Side-chain changes in a minibinder against a DUF1492 protein

The target was a DUF1492 domain-containing protein.

Target sequence: MMTATQYLRQIENYDNRIKNKLIEEEQLSSLSTSVSAIPVGEKVQTSVKRDPMGDMIAKIFDLREEISEMISEFLQKRQEIVRTIEQVEDPLLYDILFKHYVEYKSLVRIADEMGYSEIHIKKKHLKAIAEIKKIKGFER

Starting minibinder sequence: SRSPAGLSRDERRQEYVKREQRRLFPELAATVAAWKAAAGDGGRRAELALQRLSIYRQLWALQ

Predicted structure:
């Protein structure tokens, strides 16, 4: 059973997974563009043996398609979670949830931005989590 | 330092980020729709996948 906090962190989790894949794609793409030349003194048997450059290019293409799909899933999940957060009636609780889980701001930063103590925001955050539990039917 | 416009550097940054997100998220979503519409056109779908990655990188840079 997913917890309310796990549900809310899905936006950041997708975001982080996509970022990691983009780093991998950039590294592979950089390697493919830094290859200077195929050695001239030896036969190149592309029809019988593995073609390492062709394999790398295919890997990059597949990775880009995978990342593209992950981004589509991220958009869908983000929209669903934002719609859930919008169901929270208390404007303060809504603002805390959006700033923390959608904008990735720390509770300390949120307290500073909104002019509240850190303890006050932490208590309100717990209440906000309780609202999400009710809306989504989470037990935790 | 104080801004003559009354907005702090942080407030100006947040306004910029919100404006760019309002522009970029719909553009990102449009690539999904265009990709679906390009069924059977692998070249177009590959182009849209690259466009989607590019838009996402712009969103990442705002963070």
């Amino acid at each position: 059973m997913m917890t309310a906090t796990q549900y809310l962190r899905q936006i950041e989790n997708y975001d982080n997974r996509i970022k990691n894949k983009l780093i991998e794609e950039e590294q592979l793409s950089s390697l493919s563009t830094s290859v200077s030349a195929i050695p001239v003194g030896e036969k190149v048997q592309t029809s019988v043996k593995r073609d390492p450059m062709g394999d790398m290019i295919a890997k990059i293409f597949d990775l880009r398609e995978e990342i593209s799909e992950m981004i589509s899933e991220f958009l869908q999940k983000r929209q669903e979670i934002v719609r859930t957060i919008e169901q929270v009636e208390d404007p303060l609780l809504y603002d805390i949830l959006f700033k923390h889980y959608v904008e990735y701001k720390s509770l300390v930063r949120i307290a500073d931005e909104m002019g509240y103590s850190e303890i006050h925001i932490k208590k309100k955050h717990l209440k906000a989590i309780a609202e999400i539990k009710k809306i989504k039917g989470f037990e935790r | 330092s104080r801004s003559p416009a009354g907005l702090s550097r942080d407030e100006r940054r947040q306004e910029y980020v919100k404006r760019e997100q309002r522009r970029l998220f719909p553009e990102l979503a449009a690539t999904v729709a265009a990709w679906k519409a390009a069924a059977g056109d692998g070249g177009r779908r590959a182009e849209l996948a690259l466009q989607r990655l590019s838009i996402y990188r712009q969103l990442w840079a705002l963070q």

All structures and binding effects described here were inferred by computation, not observed in experiments.

The first round made two changes in the binder's second helix, A46F and R57Y. Ala46 had grazed the target's Phe61 and Glu65, while Arg57 had rested on its Leu22 and formed a salt bridge with Glu25. The result was a large predicted loss, and the complex could not be modelled reliably. Added bulk or the missing positive charge may have been responsible. The starting design remained the template, the design on which further changes were made.

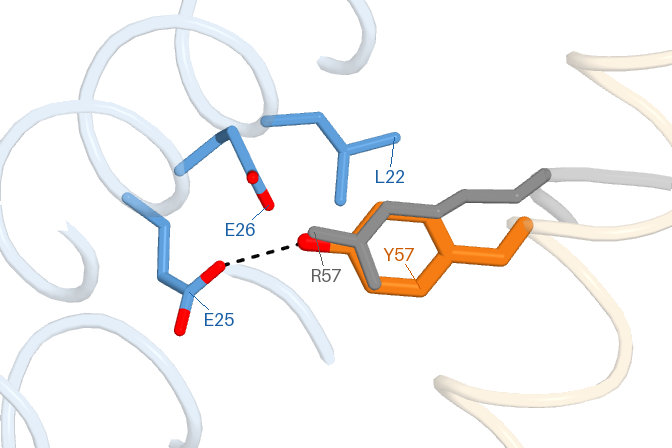
R57Y near the target's Leu22, Glu25 and Glu26, with the old side chain gray, the new one orange and target residues blue. The close-ups each come from a single predicted structure, whose polar contacts are dashed; the discussion ignores those that don't recur across predictions.

Round two combined W35D and Y56R. Trp35, in the first helix, had brushed the target's Glu65. Tyr56, in the second, had hydrogen-bonded to the target's Asp15 and nestled among Ile18, Leu22, Ile71 and Phe74. Predicted affinity decreased sharply, with no dependable binding arrangement. Either new charge could have been unwelcome, one near a glutamate and the other in a hydrophobic pocket.

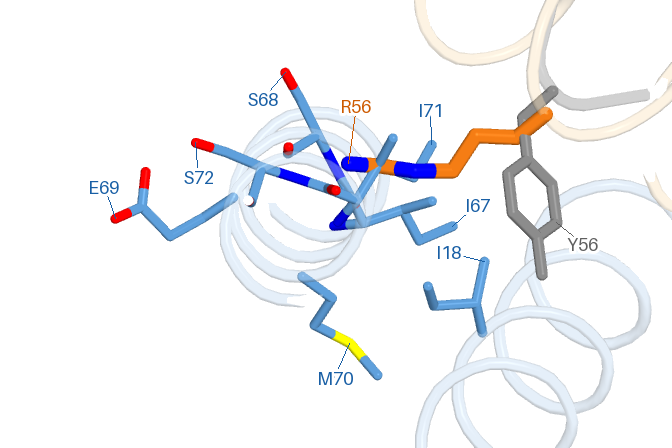
Y56R laid onto the earlier pose, near the target's Ile18, Ile67 and Ile71.

Round three tested A49T in the second helix, where alanine had only just reached the target's Glu65 and Ser68. A large predicted gain followed. Threonine fitted against Arg64, Glu65 and Ser68 and hydrogen-bonded to Glu65, while the binder's Arg57 gained a salt bridge with the target's Glu26. A slightly larger, uncharged side chain probably filled space that alanine had left empty. This variant became the template.

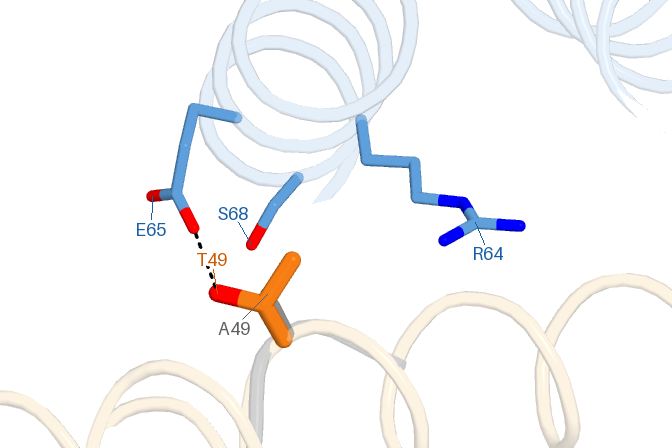
A49T beside the target's Arg64, Glu65 and Ser68.

In round four, L53W replaced a second-helix leucine that had lain against the target's Leu22, Arg64, Ile67 and Ser68. Predicted affinity decreased greatly. The binder adopted a different pose, with tryptophan meeting the target's Asp15, Phe74, Arg78 and Tyr104. The original site was probably too tight for the double ring.

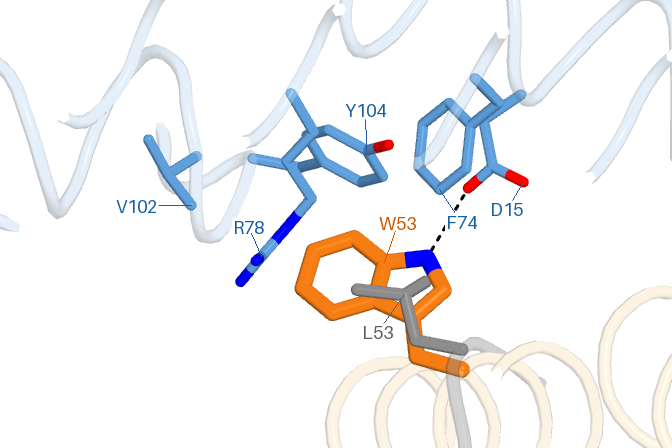
L53W near the target's Asp15, Phe74, Arg78 and Tyr104, with the old binder laid onto the new pose.

Round five introduced R52H, also in the second helix. Arginine had hydrogen-bonded to the target's Ser68 and leaned on both that residue and Ile71. Predicted affinity was about the same. Histidine kept a hydrogen bond to Ser68, and added contacts from the first helix may have offset those that the binder's Thr49 lost. The template was kept.

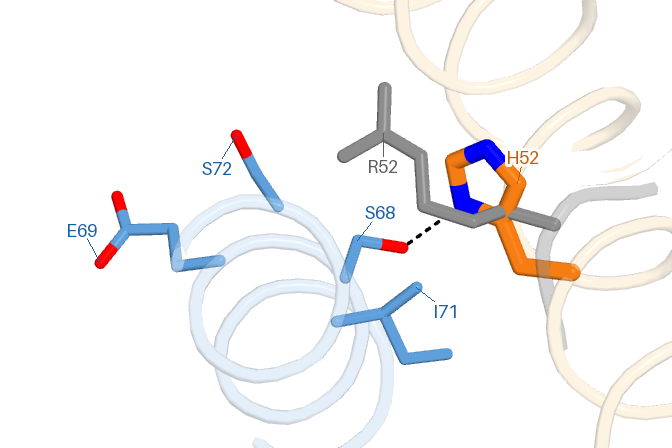
R52H near the target's Ser68, Ile71 and Ser72.

Round six paired L28I with R52K. Leu28, in the first helix, had covered the target's Ile71 and Leu75, and Arg52 had engaged its Ser68 and Ile71. There was no appreciable predicted gain or loss, so the template stayed. Isoleucine retained both hydrophobic partners, while lysine preserved arginine's contacts and added a hydrogen bond to Ser72. Each seemed close enough in chemistry to do its predecessor's job.

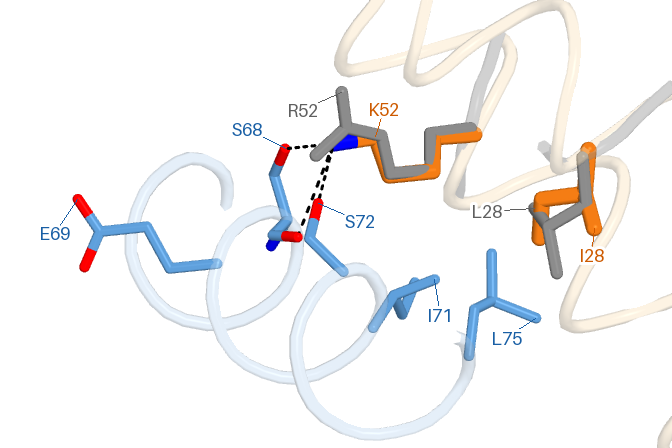
R52K and L28I beside the target's Ser68, Ile71, Ser72 and Leu75.

In round seven, T49D changed the threonine that had sat against the target's Arg64, Glu65 and Ser68. This brought a predicted loss. The binder moved to another pose, in which aspartate touched the target's Tyr104. In the original arrangement, its negative charge would likely have been repelled by Glu65.

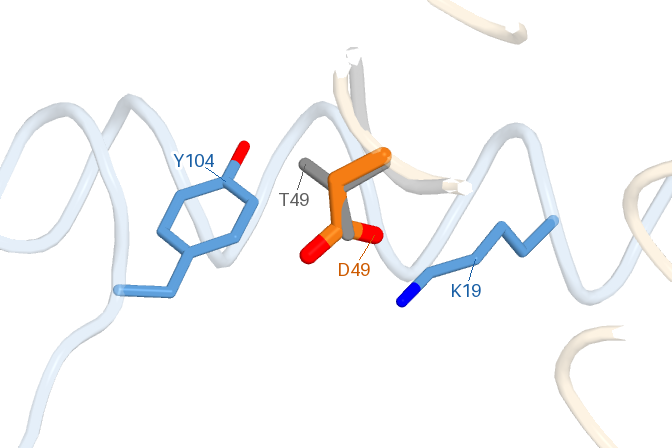
T49D near the target's Lys19 and Tyr104, with the old binder laid onto the new pose.

Round eight applied L28Y to the leucine lying over the target's Ile71 and Leu75. The predicted loss was large, and no trustworthy model of the complex emerged. Since isoleucine had been accommodated here, the bulk or hydroxyl of tyrosine may have been the obstacle.

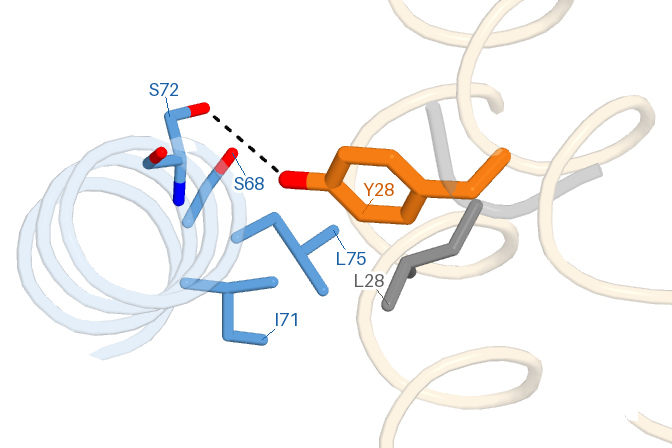
L28Y near the target's Ile71 and Leu75.

Round nine joined R57M with Q63L. Arg57 had contacted the target's Leu22 and formed salt bridges with Glu25 and Glu26. Gln63, at the binder's tail, had hydrogen-bonded to the target's Asp15 and Lys19 and touched Tyr104. Predicted affinity decreased steeply. In a rearranged complex, methionine merely skimmed Leu75 and Arg78, and leucine skimmed Ser68 and Ser72. The replaced polar groups may have helped to orient the binder, though their roles could not be separated.

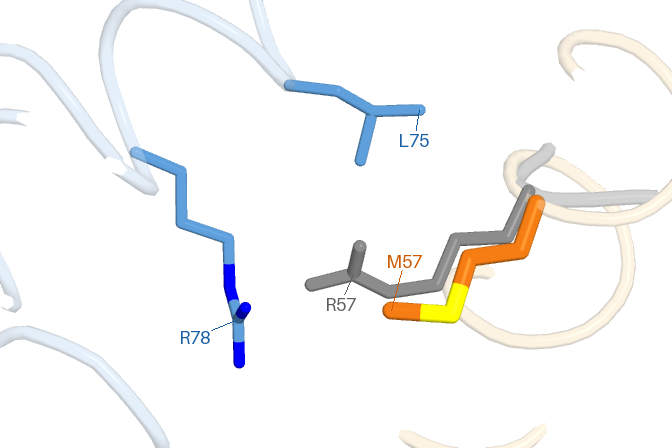
R57M near the target's Leu75 and Arg78, with the old binder laid onto the new pose.

The changes in round ten were L28N and L50F. Leu28 had contacted the target's Ile71 and Leu75, and Leu50, in the second helix, its Arg64. Together they produced a large predicted loss. Phenylalanine still met Arg64, but asparagine reached only Leu75, and the binder's Asp10 and Arg57 lost their respective salt bridges with the target's Arg109 and Glu26. A polar amide on a hydrophobic patch was a plausible cause, but phenylalanine could also have contributed.

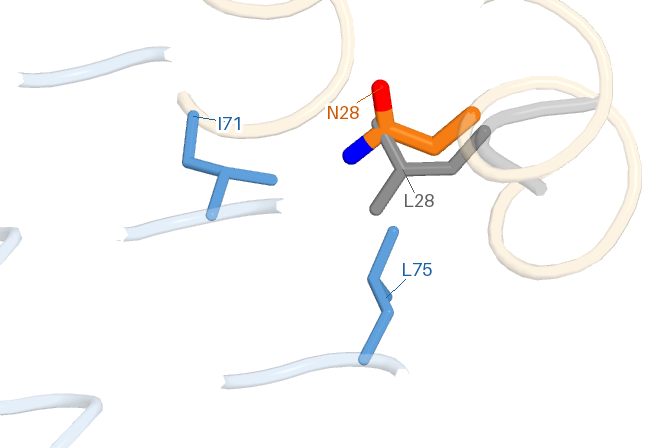
L28N beside the target's Ile71 and Leu75.

Round eleven made Y56K and R57K. The tyrosine had occupied the target's pocket around Ile18 and Phe74, and the arginine had paired with its Glu25 and Glu26. Predicted affinity decreased markedly, and the binder's placement became uncertain. Lysine preserved the charge at position 57, so suspicion fell more on a charge replacing the ring at 56, although neither change was tested alone.

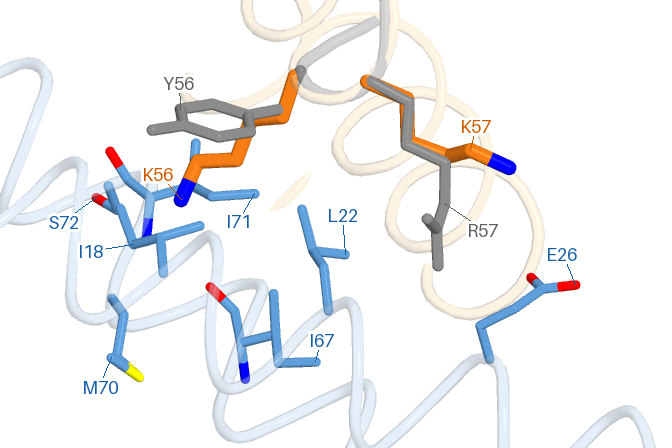
Y56K and R57K laid onto the earlier pose, near the target's Ile18, Leu22, Glu26 and Ile71.

Round twelve tried L53R, at the leucine set among the target's Leu22, Arg64, Ile67 and Ser68. The outcome was a predicted loss. Arginine still touched Leu22 and formed a salt bridge with Glu25, but it lay close to the like-charged Arg64, and the binder's Thr49 and Leu50 lost contacts. As with tryptophan, this suggested a site suited to a compact hydrophobic side chain.

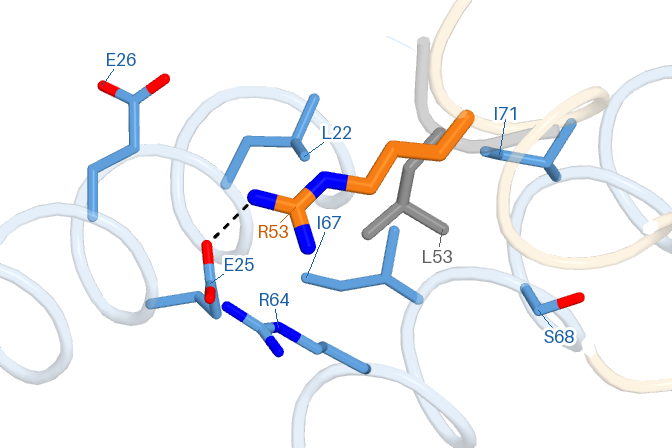
L53R among the target's Leu22, Glu25, Arg64 and Ile67.

Round thirteen combined W35Y and Y56W. Trp35 had lightly touched the target's Glu65, and Tyr56 had filled the hydrophobic pocket while bonding to the target's Asp15. A large predicted loss resulted. The new tyrosine hydrogen-bonded to Glu65, and the new tryptophan kept the pocket contacts without the bond to Asp15. The binder's Trp60 also parted from the target's Ile23. Crowding by the larger ring was possible, but the contacts did not clearly explain so large an effect.

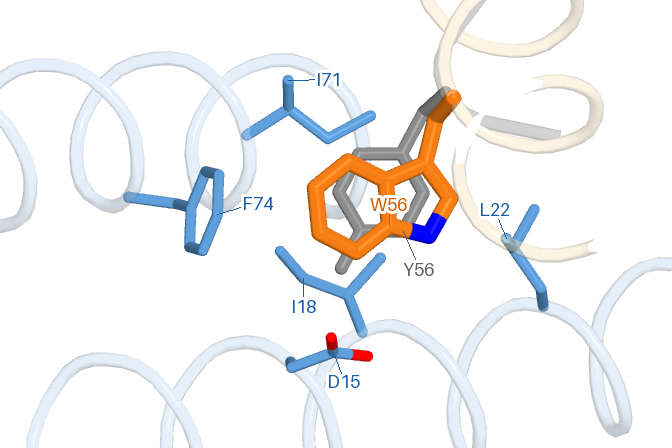
Y56W among the target's Asp15, Ile18, Leu22, Ile71 and Phe74.

In round fourteen, V32T accompanied Y56A. Val32, in the first helix, had rested on the target's Ser72, and Tyr56 had contacted its Asp15, Ile18, Leu22, Ile71 and Phe74. Predicted affinity decreased substantially. Threonine touched both Ser72 and Leu75, whereas alanine made only faint contact with Leu22 and Ile71. The emptied pocket was the likelier cause, though the pairing left this unproven.

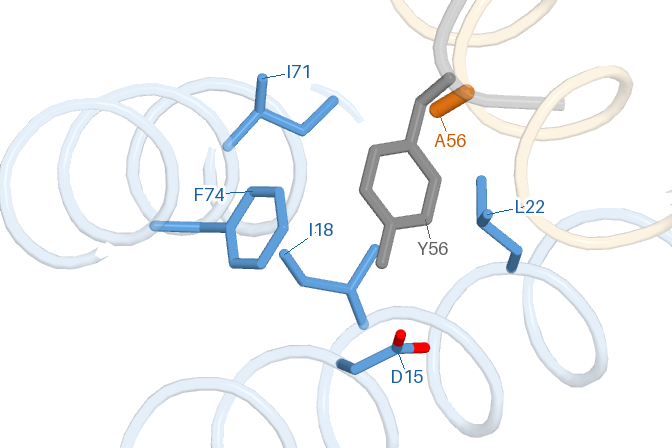
Y56A near the target's Asp15, Ile18, Leu22, Ile71 and Phe74.

Round fifteen brought together L50P and R52I. Leu50 had leaned on the target's Arg64, and Arg52 had contacted its Ser68 and Ile71, hydrogen-bonding to the serine. Predicted affinity increased. Proline hardly reached Arg64, and isoleucine sat against Ser68 and Ile71 without hydrogen bonds. The binder's Thr49 lost its bond to the target's Glu65, but Trp35 gained one, and Val32 reached the target's Leu75. The altered side chains may have let the first helix settle closer, although neither change could be credited alone. Both entered the template.

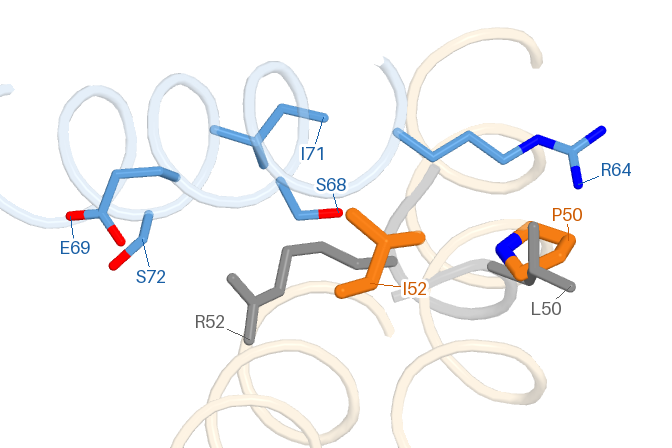
R52I and L50P near the target's Arg64, Ser68 and Ile71.

Round sixteen tested R45I in the second helix, where arginine had formed a salt bridge with the target's Glu65. Predicted affinity was essentially unchanged. Isoleucine lay against Glu65, the binder's Trp35 lost its hold on that glutamate, and Leu53 regained contact with the target's Arg64. The salt bridge appeared dispensable, and the template was retained.

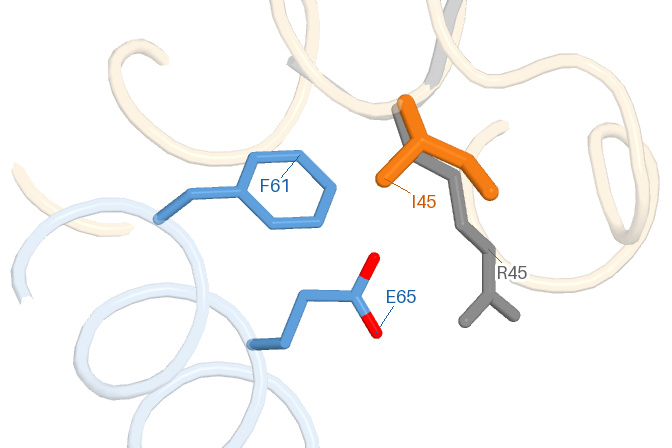
R45I near the target's Phe61 and Glu65.

In round seventeen, Y56F removed the hydroxyl from the pocket tyrosine, which had hydrogen-bonded to the target's Asp15. Predicted affinity held roughly steady, and the change was not adopted. Phenylalanine touched Asp15 and kept the contacts with Ile18, Leu22, Ile71 and Phe74. The ring's fit therefore seemed to matter more than the hydrogen bond.

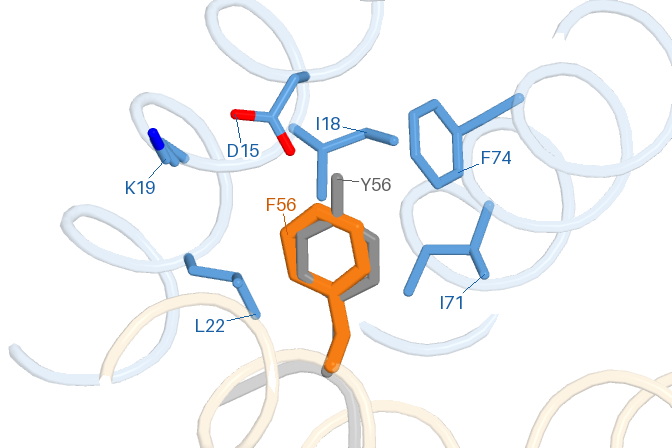
Y56F among the target's Asp15, Ile18, Leu22, Ile71 and Phe74.

The best design was the template from round fifteen, carrying A49T, L50P and R52I. It showed a large predicted gain over the starting design, and its interface was modelled with confidence.

Final minibinder sequence: SRSPAGLSRDERRQEYVKREQRRLFPELAATVAAWKAAAGDGGRRAELTPQILSIYRQLWALQ

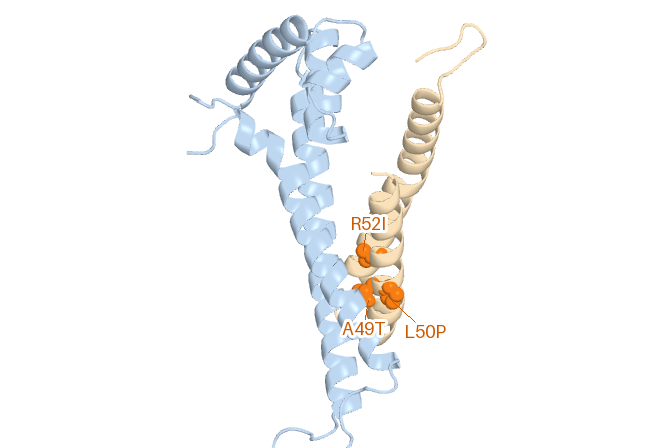
The final complex, with the target pale blue, the binder pale orange and side chains that differ from the start as orange spheres.

Overall, the predictions favored a close hydrophobic fit. Binder position 56 suited tyrosine or phenylalanine in the target's pocket of Ile18, Leu22, Ile71 and Phe74. Position 53 suited leucine against the target's Leu22 and Ile67, and position 28 suited leucine or isoleucine over its Ile71 and Leu75. At position 49, a small, neutral threonine beside the target's Arg64 and Glu65 gave the clearest single improvement. Positions 45 and 52 were more permissive, and isoleucine at 52 was favored together with proline at 50.

The predictions also supported keeping the binder's Arg57 near the target's Glu25 and Gln63 near its Asp15 and Lys19, though only on evidence from paired changes. They disfavored bulky rings at 28 and 53, arginine at 53, aspartate at 49, and every pairing that put a charged, much smaller or larger residue at 56. A new hydrogen bond or salt bridge did not in itself bring a predicted gain.